A tryptophan on a β-strand marks this site on the bacterial ribosomal silencing factor RsfS. Around it lie aromatic side chains from loops and a helix, along with several charged residues. The binder is a 64-residue minibinder that lays its second helix across this surface, while its N-terminus and first helix meet a target loop.

Target sequence: MCTALRASSDKKALDIVVLDLREVATFTDYFMITSGTNQRQVQAIADEVVEQLKKEGTRAARVEGYKTAEWILVDYGDFVVHVFEEKARRFYDLERLWRDAARVPLPTDLADESESSLRRRQS

Starting binder sequence: DLLRFLRAAVEEAKNDERAMQAVLKTFGAASRRAADEGSVSEEELRQIRETLREGERILRRLQQ

Predicted structure:
């Protein structure tokens, strides 16, 4: 899952949220929910997530909605990645549907890198 | 339990078209994977499919 978060951040995915479903659902452990500003970025985020996890030997079980890119669902079993176009995210509002799920803080180094992409210099 | 969560989610979404669309997509994907992996019994899978079909009927009514 950390790889998916990093890949999404590398493609400038917006508003990355992780929901812990372990106590509210049994079909997966986590949702990662994020946004792109247009169809091309939504596809690019999903592509990067899939590519980076494939490099680690992790294959998606299912990919749904890729062509229209309103809402791409990438199912890894242990977690599900949701990449939305911004308007679709507000429309479907998965976060409200799963409001009883705890939010998982982003990993410290990833949160720092996401924040620092605006102002940290490279080492 | 996938079936128990699905039933609760359909009930919660029964008056909300967009919530029902989200329930059907997320639980539909989960149930197809569970069927492929054999992680649920045939009886449980039949009940999951029946519940998804009920959600689809509700969605059609909400869209009218």
């Amino acid at each position: 899952m950390c790889t998916a978060l990093r890949a999404s951040s590398d493609k400038k995915a917006l508003d990355i949220v992780v929901l812990d479903l372990r106590e509210v659902a049994t079909f997966t452990d986590y949702f990662m929910i994020t946004s792109g500003t247009n169809q091309r970025q939504v596809q690019a985020i999903a592509d990067e997530v899939v590519e980076q996890l494939k490099k680690e030997g992790t294959r998606a079980a299912r990919v749904e909605g890729y062509k229209t890119a309103e809402w791409i669902l990438v199912d890894y079993g242990d977690f599900v990645v949701h990449v939305f176009e911004e308007k679709a995210r507000r429309f479907y509002d998965l976060e409200r549907l799963w409001r009883d799920a705890a939010r998982v803080p982003l990993p410290t180094d990833l949160a720092d890198e996401s924040e620092s992409s605006l102002r940290r210099r490279q080492s | 339990d996938l079936l128990r969560f699905l039933r609760a989610a359909v009930e919660e979404a029964k008056n909300d078209e967009r919530a029902m669309q989200a329930v059907l997509k997320t639980f539909g994907a989960a149930s197809r994977r569970a069927a492929d992996e054999g992680s649920v019994s045939e009886e449980e899978l039949r009940q999951i499919r029946e519940t998804l079909r009920e959600g689809e009927r509700i969605l059609r009514r909400l869209q009218q």

All structures and effects described here come from computation, and none has been measured in an experiment. Each round is compared with the reference, the best design up to that point, and every substitution is in the binder.

Round 1 makes the substitution Arg33Lys, and predicted affinity decreases. Arg33, on the second helix, forms a salt bridge with target Asp75, rests against Gly77 and hydrogen-bonds to the backbone of target Phe27. The lysine variant cannot be placed reliably, so its contacts are unknown. Since the charge is preserved, the loss may reflect arginine's reach and its ability to bond to several partners at once. Arg33 stays.

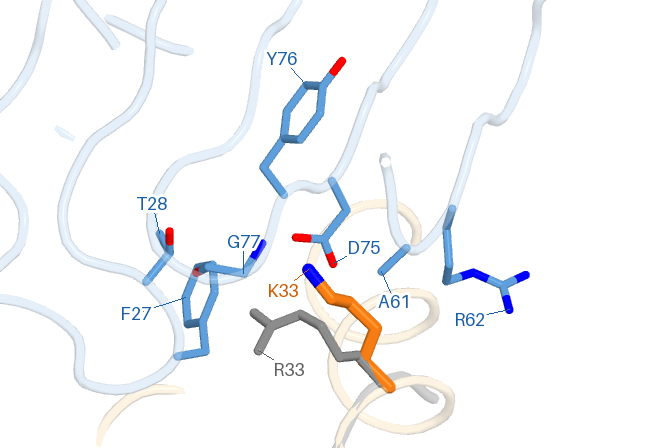
Arg33Lys laid onto the earlier design's pose, with the old side chain in gray, the new one in orange and target residues, including Phe27, Asp75 and Gly77, in blue. Each close-up shows one of several predicted models, with close polar atoms joined by dashes; the text goes by what most predictions agree on, which may be fewer bonds.

In round 2, Thr26Val is predicted to improve binding. Threonine, midway along the second helix, touches only the target's strand tryptophan, Trp71, whereas valine also reaches target Phe27 and Trp98. The two side chains are similar in size, and a methyl probably suits these aromatic surroundings better than a hydroxyl, which is costly to bury without a partner. The variant becomes the reference.

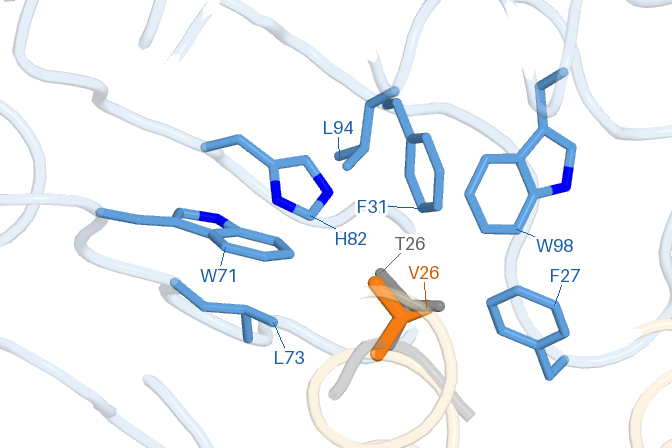
Thr26Val among target Phe27, Trp71, Leu73 and Trp98.

Round 3 combines Phe5Ser/Ala30Val, and predicted affinity increases. On the first helix, Phe5 lies over target Val24, Ala25 and Thr26, while the smaller serine meets target Phe27 instead. Binder position 30 touches that same ring as either alanine or valine. This round cannot separate the two effects, and both substitutions are carried forward.

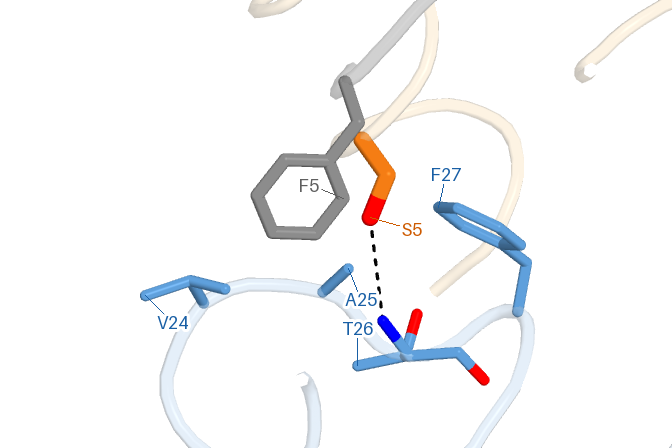
Phe5Ser beside target Val24, Ala25, Thr26 and Phe27.

With Lys25Phe in round 4, predicted affinity increases. The lysine, on the second helix, lies along target Trp71 and Leu73 and hydrogen-bonds to the Trp71 backbone. Phenylalanine gives up that bond but keeps both packing partners and adds target Glu64. Binder Ala29 now also touches Glu64, and binder Arg33 meets target Arg62. A broad ring seems to cover these strands better than a flexible, charged chain. Phe25 joins the reference.

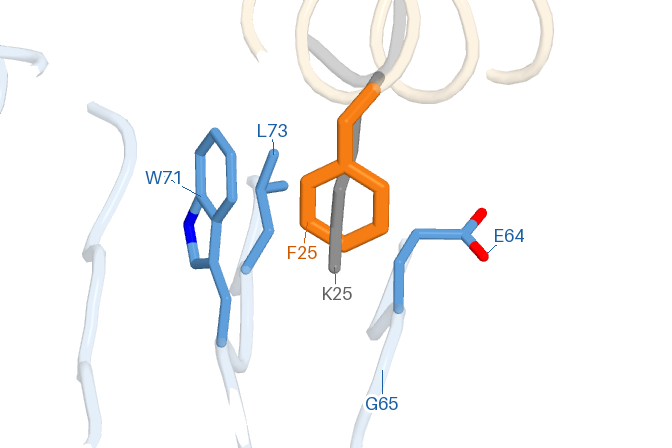
Lys25Phe with target Glu64, Gly65, Trp71 and Leu73.

Round 5, Val30Ala, leaves predicted affinity about the same. Alanine still touches target Phe27, and binder Leu2 gains a backbone hydrogen bond to target Thr26. Valine's extra bulk appears dispensable, which points toward Phe5Ser as the source of the gain in round 3, although the background has since changed. The reference keeps Val30.

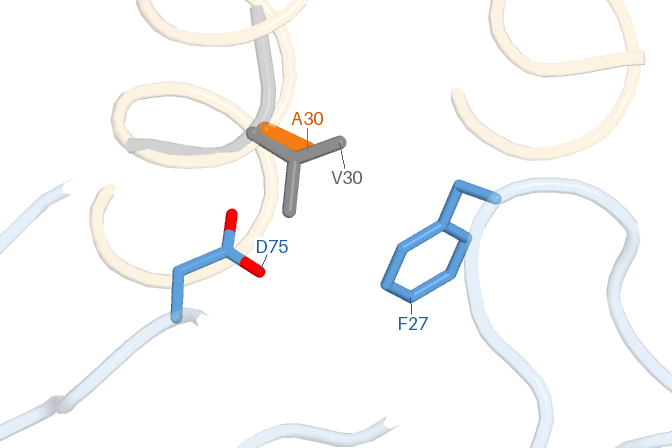
Val30Ala next to target Phe27 and Asp75.

Ala19Lys, in round 6, is predicted to impair binding. Ala19, early in the second helix, only grazes target Leu97. Lysine makes fuller contact with that leucine but brings a positive charge close to target Arg96 and Arg99. Repulsion probably outweighs the added packing, and Ala19 is retained.

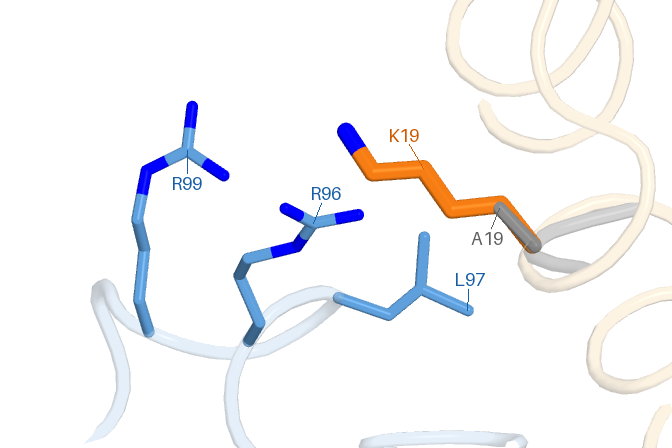
Ala19Lys near target Arg96, Leu97 and Arg99.

Round 7 introduces Asp1Thr/Arg33Tyr, and predicted affinity decreases. Threonine preserves the N-terminal backbone hydrogen bond to target Thr26. Tyrosine still lies against target Ala61, Arg62 and Gly77, but lacks arginine's salt bridge to Asp75 and its bond to the target Phe27 backbone. Binder Val26 also loses touch with that phenylalanine. Position 33 is the likelier cause, in line with round 1, though neither substitution is tested alone. Neither is kept.

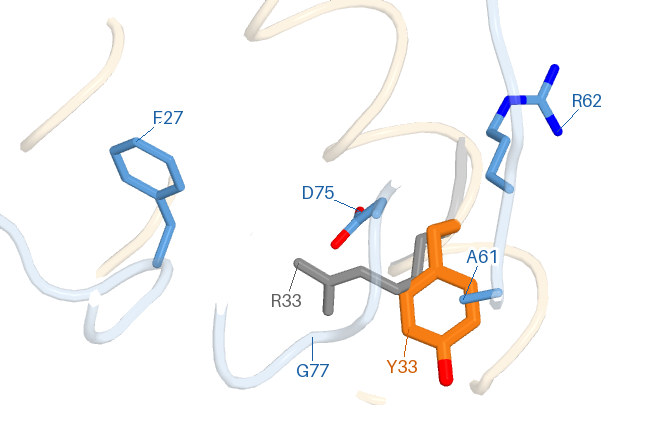
Arg33Tyr with target Phe27, Ala61, Arg62, Asp75 and Gly77.

In round 8, Asp1Ser increases predicted affinity. Both residues make the same backbone hydrogen bond to target Thr26, and farther away binder Val26 exchanges target Trp98 for Leu73. These contacts offer no clear explanation for the gain. Ser1 enters the reference.

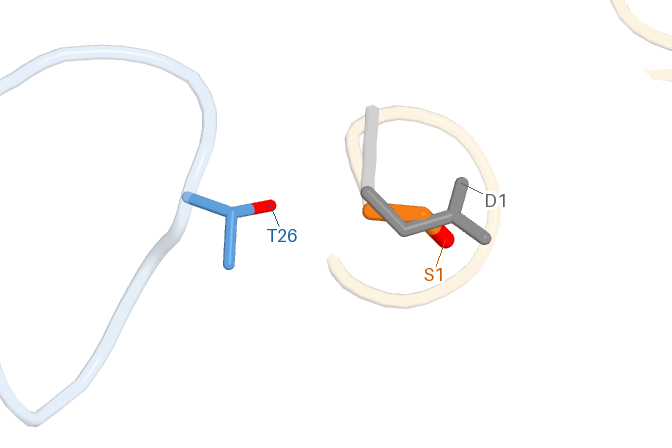
Asp1Ser beside target Thr26.

Round 9 tests Asp16Val, and predicted affinity decreases sharply. Asp16, in the loop between the first two helices, forms a salt bridge with target Arg96. Valine finds no lasting contact with the target, and binder Arg33 slips away from target Arg62. Together with round 6, this suggests that the area around Arg96 favors a negative partner. Asp16 remains.

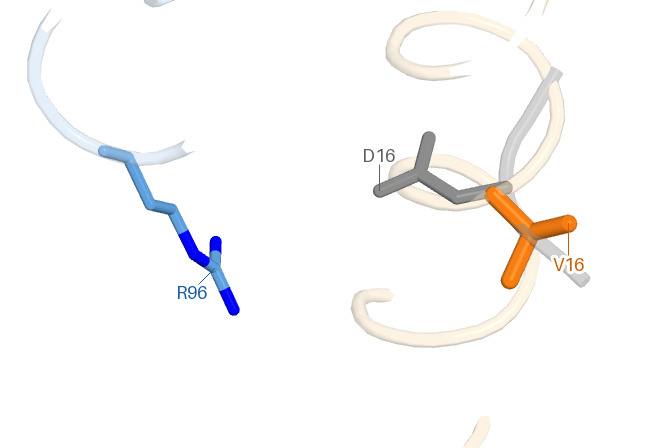
Asp16Val and target Arg96.

Arg18Ile, in round 10, has no appreciable effect on predicted binding. At the start of the second helix, arginine leans on target Phe91, and isoleucine touches both Phe91 and Tyr92. Meanwhile binder Gln21 loses its contact with Tyr92, and binder Ser5 gains a hydrogen bond to the target Thr26 backbone. The changes may roughly cancel, and the reference is unchanged.

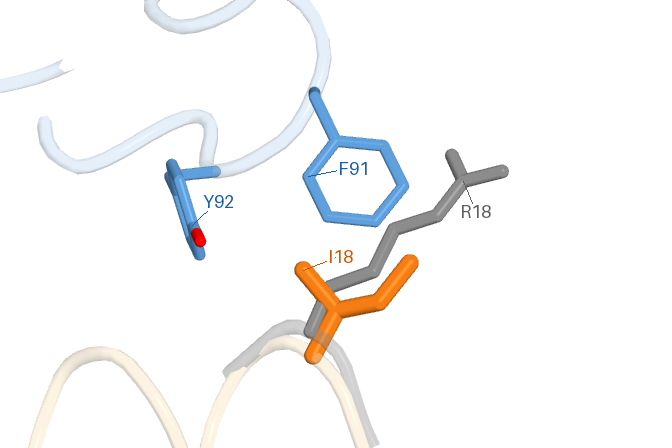
Arg18Ile against target Phe91 and Tyr92.

Round 11 repeats Val30Ala, now alongside Ser1, and predicted affinity again holds about level. This time alanine merely brushes target Phe27 and Asp75. Binder Ser5 bonds to the target Thr26 backbone, while binder Val26 parts from target Leu73. Close packing at position 30 seems to matter little, and Val30 stays.

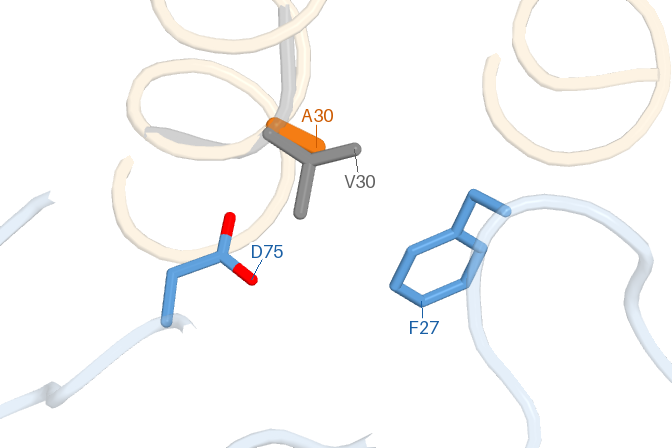
Val30Ala with target Phe27 and Asp75.

In round 12, Glu12Arg/Ala29Leu is predicted to impair binding severely. On the first helix, the charge reversal replaces a salt bridge to target Arg99 with one to Asp100. On the second, leucine keeps alanine's contacts with target Glu64 and Leu73 and extends to Arg62 and Asp75. However, binder Val26 loses Leu73 and binder Arg33 loses Arg62. Leucine may be crowding its neighbors, but a cost at position 12 cannot be excluded. Both substitutions are dropped.

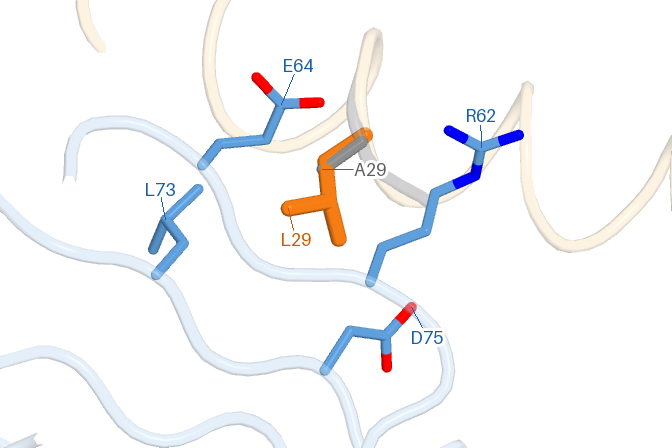
Ala29Leu among target Arg62, Glu64, Leu73 and Asp75.

Round 13 brings Phe25Val, and predicted affinity decreases. The ring spans target Glu64, Trp71 and Leu73, whereas valine reaches only Trp71. Binder Val26 also shifts from target Leu73 to Trp98. With both lysine and valine ranking below phenylalanine, the position appears to need breadth as well as nonpolar character. Phe25 is retained.

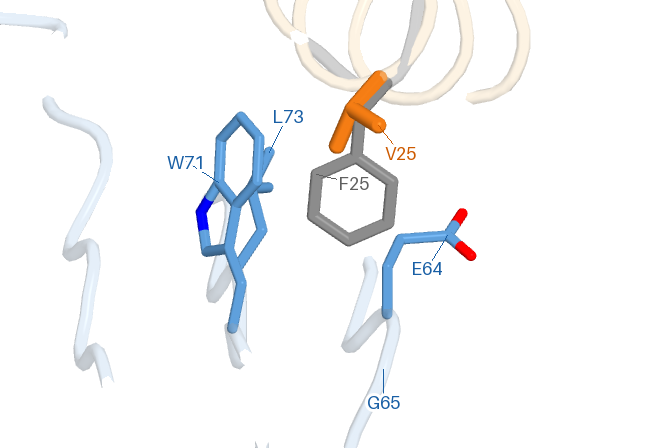
Phe25Val with target Glu64, Gly65, Trp71 and Leu73.

With Ala29Lys in round 14, predicted affinity decreases steeply. Lysine forms a salt bridge with target Glu64 but gives up alanine's contact with Leu73. Binder Arg32 loses its own bridge to Glu64, binder Phe25 no longer touches that glutamate, and binder Val26 separates from Leu73. The new ion pair seems to come at the expense of the surrounding contacts. Read alongside round 12, this suggests that position 29 has little room for a longer side chain. Ala29 stays.

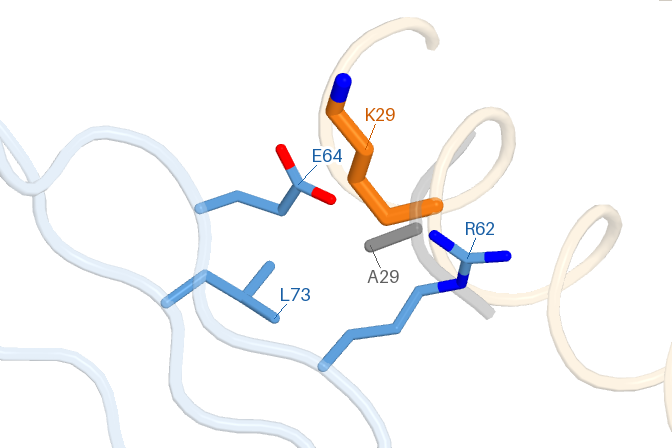
Ala29Lys near target Arg62, Glu64 and Leu73.

Round 15 pairs Ser5Arg/Arg32Asp, which is predicted to impair binding greatly. Arg5 leaves target Phe27 to lie against Val24 and bond to its backbone. Asp32, on the second helix, removes the like-charge pairing with target Arg62, but turns the salt bridge with Glu64 into a close approach of two negative charges. Binder Ser1 loses its bond to target Thr26, binder Ala29 loses Glu64, and binder Val26 trades Leu73 for Trp98. Either substitution could be responsible, and neither is carried forward.

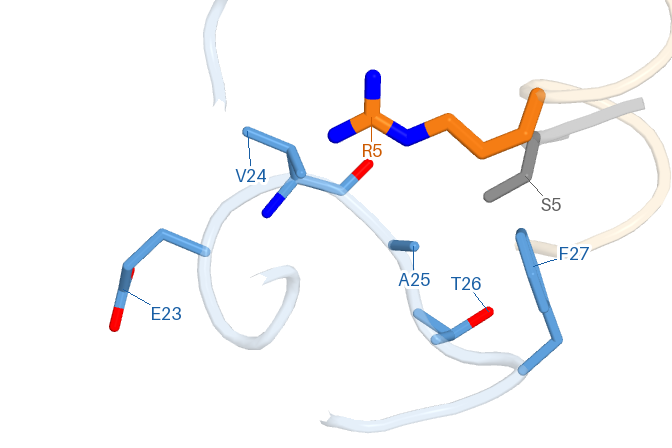
Ser5Arg along the target segment from Glu23 to Phe27.

In round 16, Ser5Asp is predicted to improve binding. Serine touches only target Phe27. Aspartate keeps that contact, adds target Ala25 and hydrogen-bonds to both the backbone and the side chain of Thr26. Binder Val26 again moves from target Leu73 to Trp98. A short side chain with two accepting oxygens plausibly matches the hydrogen-bond donors of this loop. The variant becomes the reference.

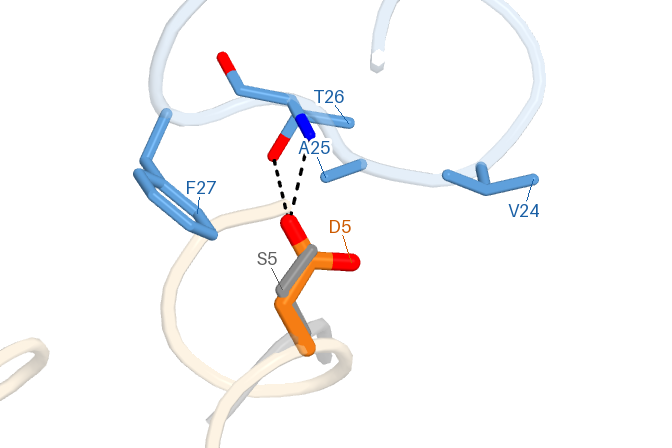
Ser5Asp beside target Val24, Ala25, Thr26 and Phe27.

The round 16 design is the best overall. It differs from the start by Asp1Ser/Phe5Asp/Lys25Phe/Thr26Val/Ala30Val, and its predicted affinity is far higher, with a confidently modelled interface.

Final binder sequence: SLLRDLRAAVEEAKNDERAMQAVLFVFGAVSRRAADEGSVSEEELRQIRETLREGERILRRLQQ

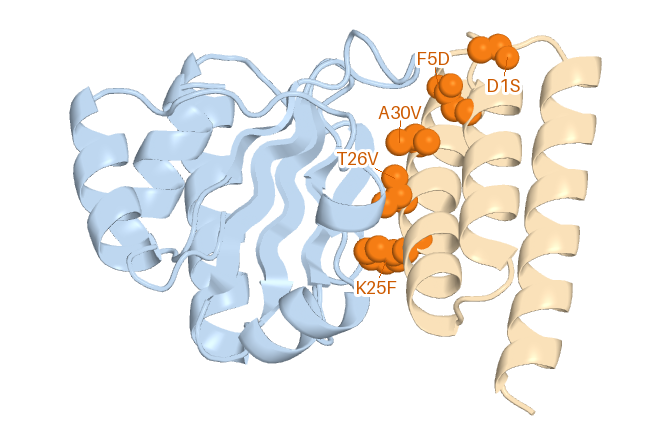
The whole final complex, with the target in pale blue, the binder in pale orange and the side chains that differ from the start as orange spheres.

Against RsfS, the predictions favor a helix with a nonpolar face covering target Phe27, Trp71, Leu73 and Trp98. On the binder, that means a broad aromatic ring at 25, valine rather than threonine at 26 and a small residue such as alanine at 29. Binder Ala22, Val23 and Phe27 complete this face but are never varied. Position 30 accepts alanine or valine, and position 18 arginine or isoleucine.

Around that core, the predictions favor specific polar residues on the binder: arginine at 33 for target Asp75 and the Phe27 backbone, aspartate at 16 for target Arg96, and aspartate at 5 for target Thr26. Serine is preferred to aspartate at 1, and arginine at 32 probably helps by pairing with target Glu64. They argue against placing a positive charge at 19, shrinking the ring at 25, removing the salt bridges at 16 and 33, or lengthening the side chain at 29, where new contacts appear to displace those of its neighbors.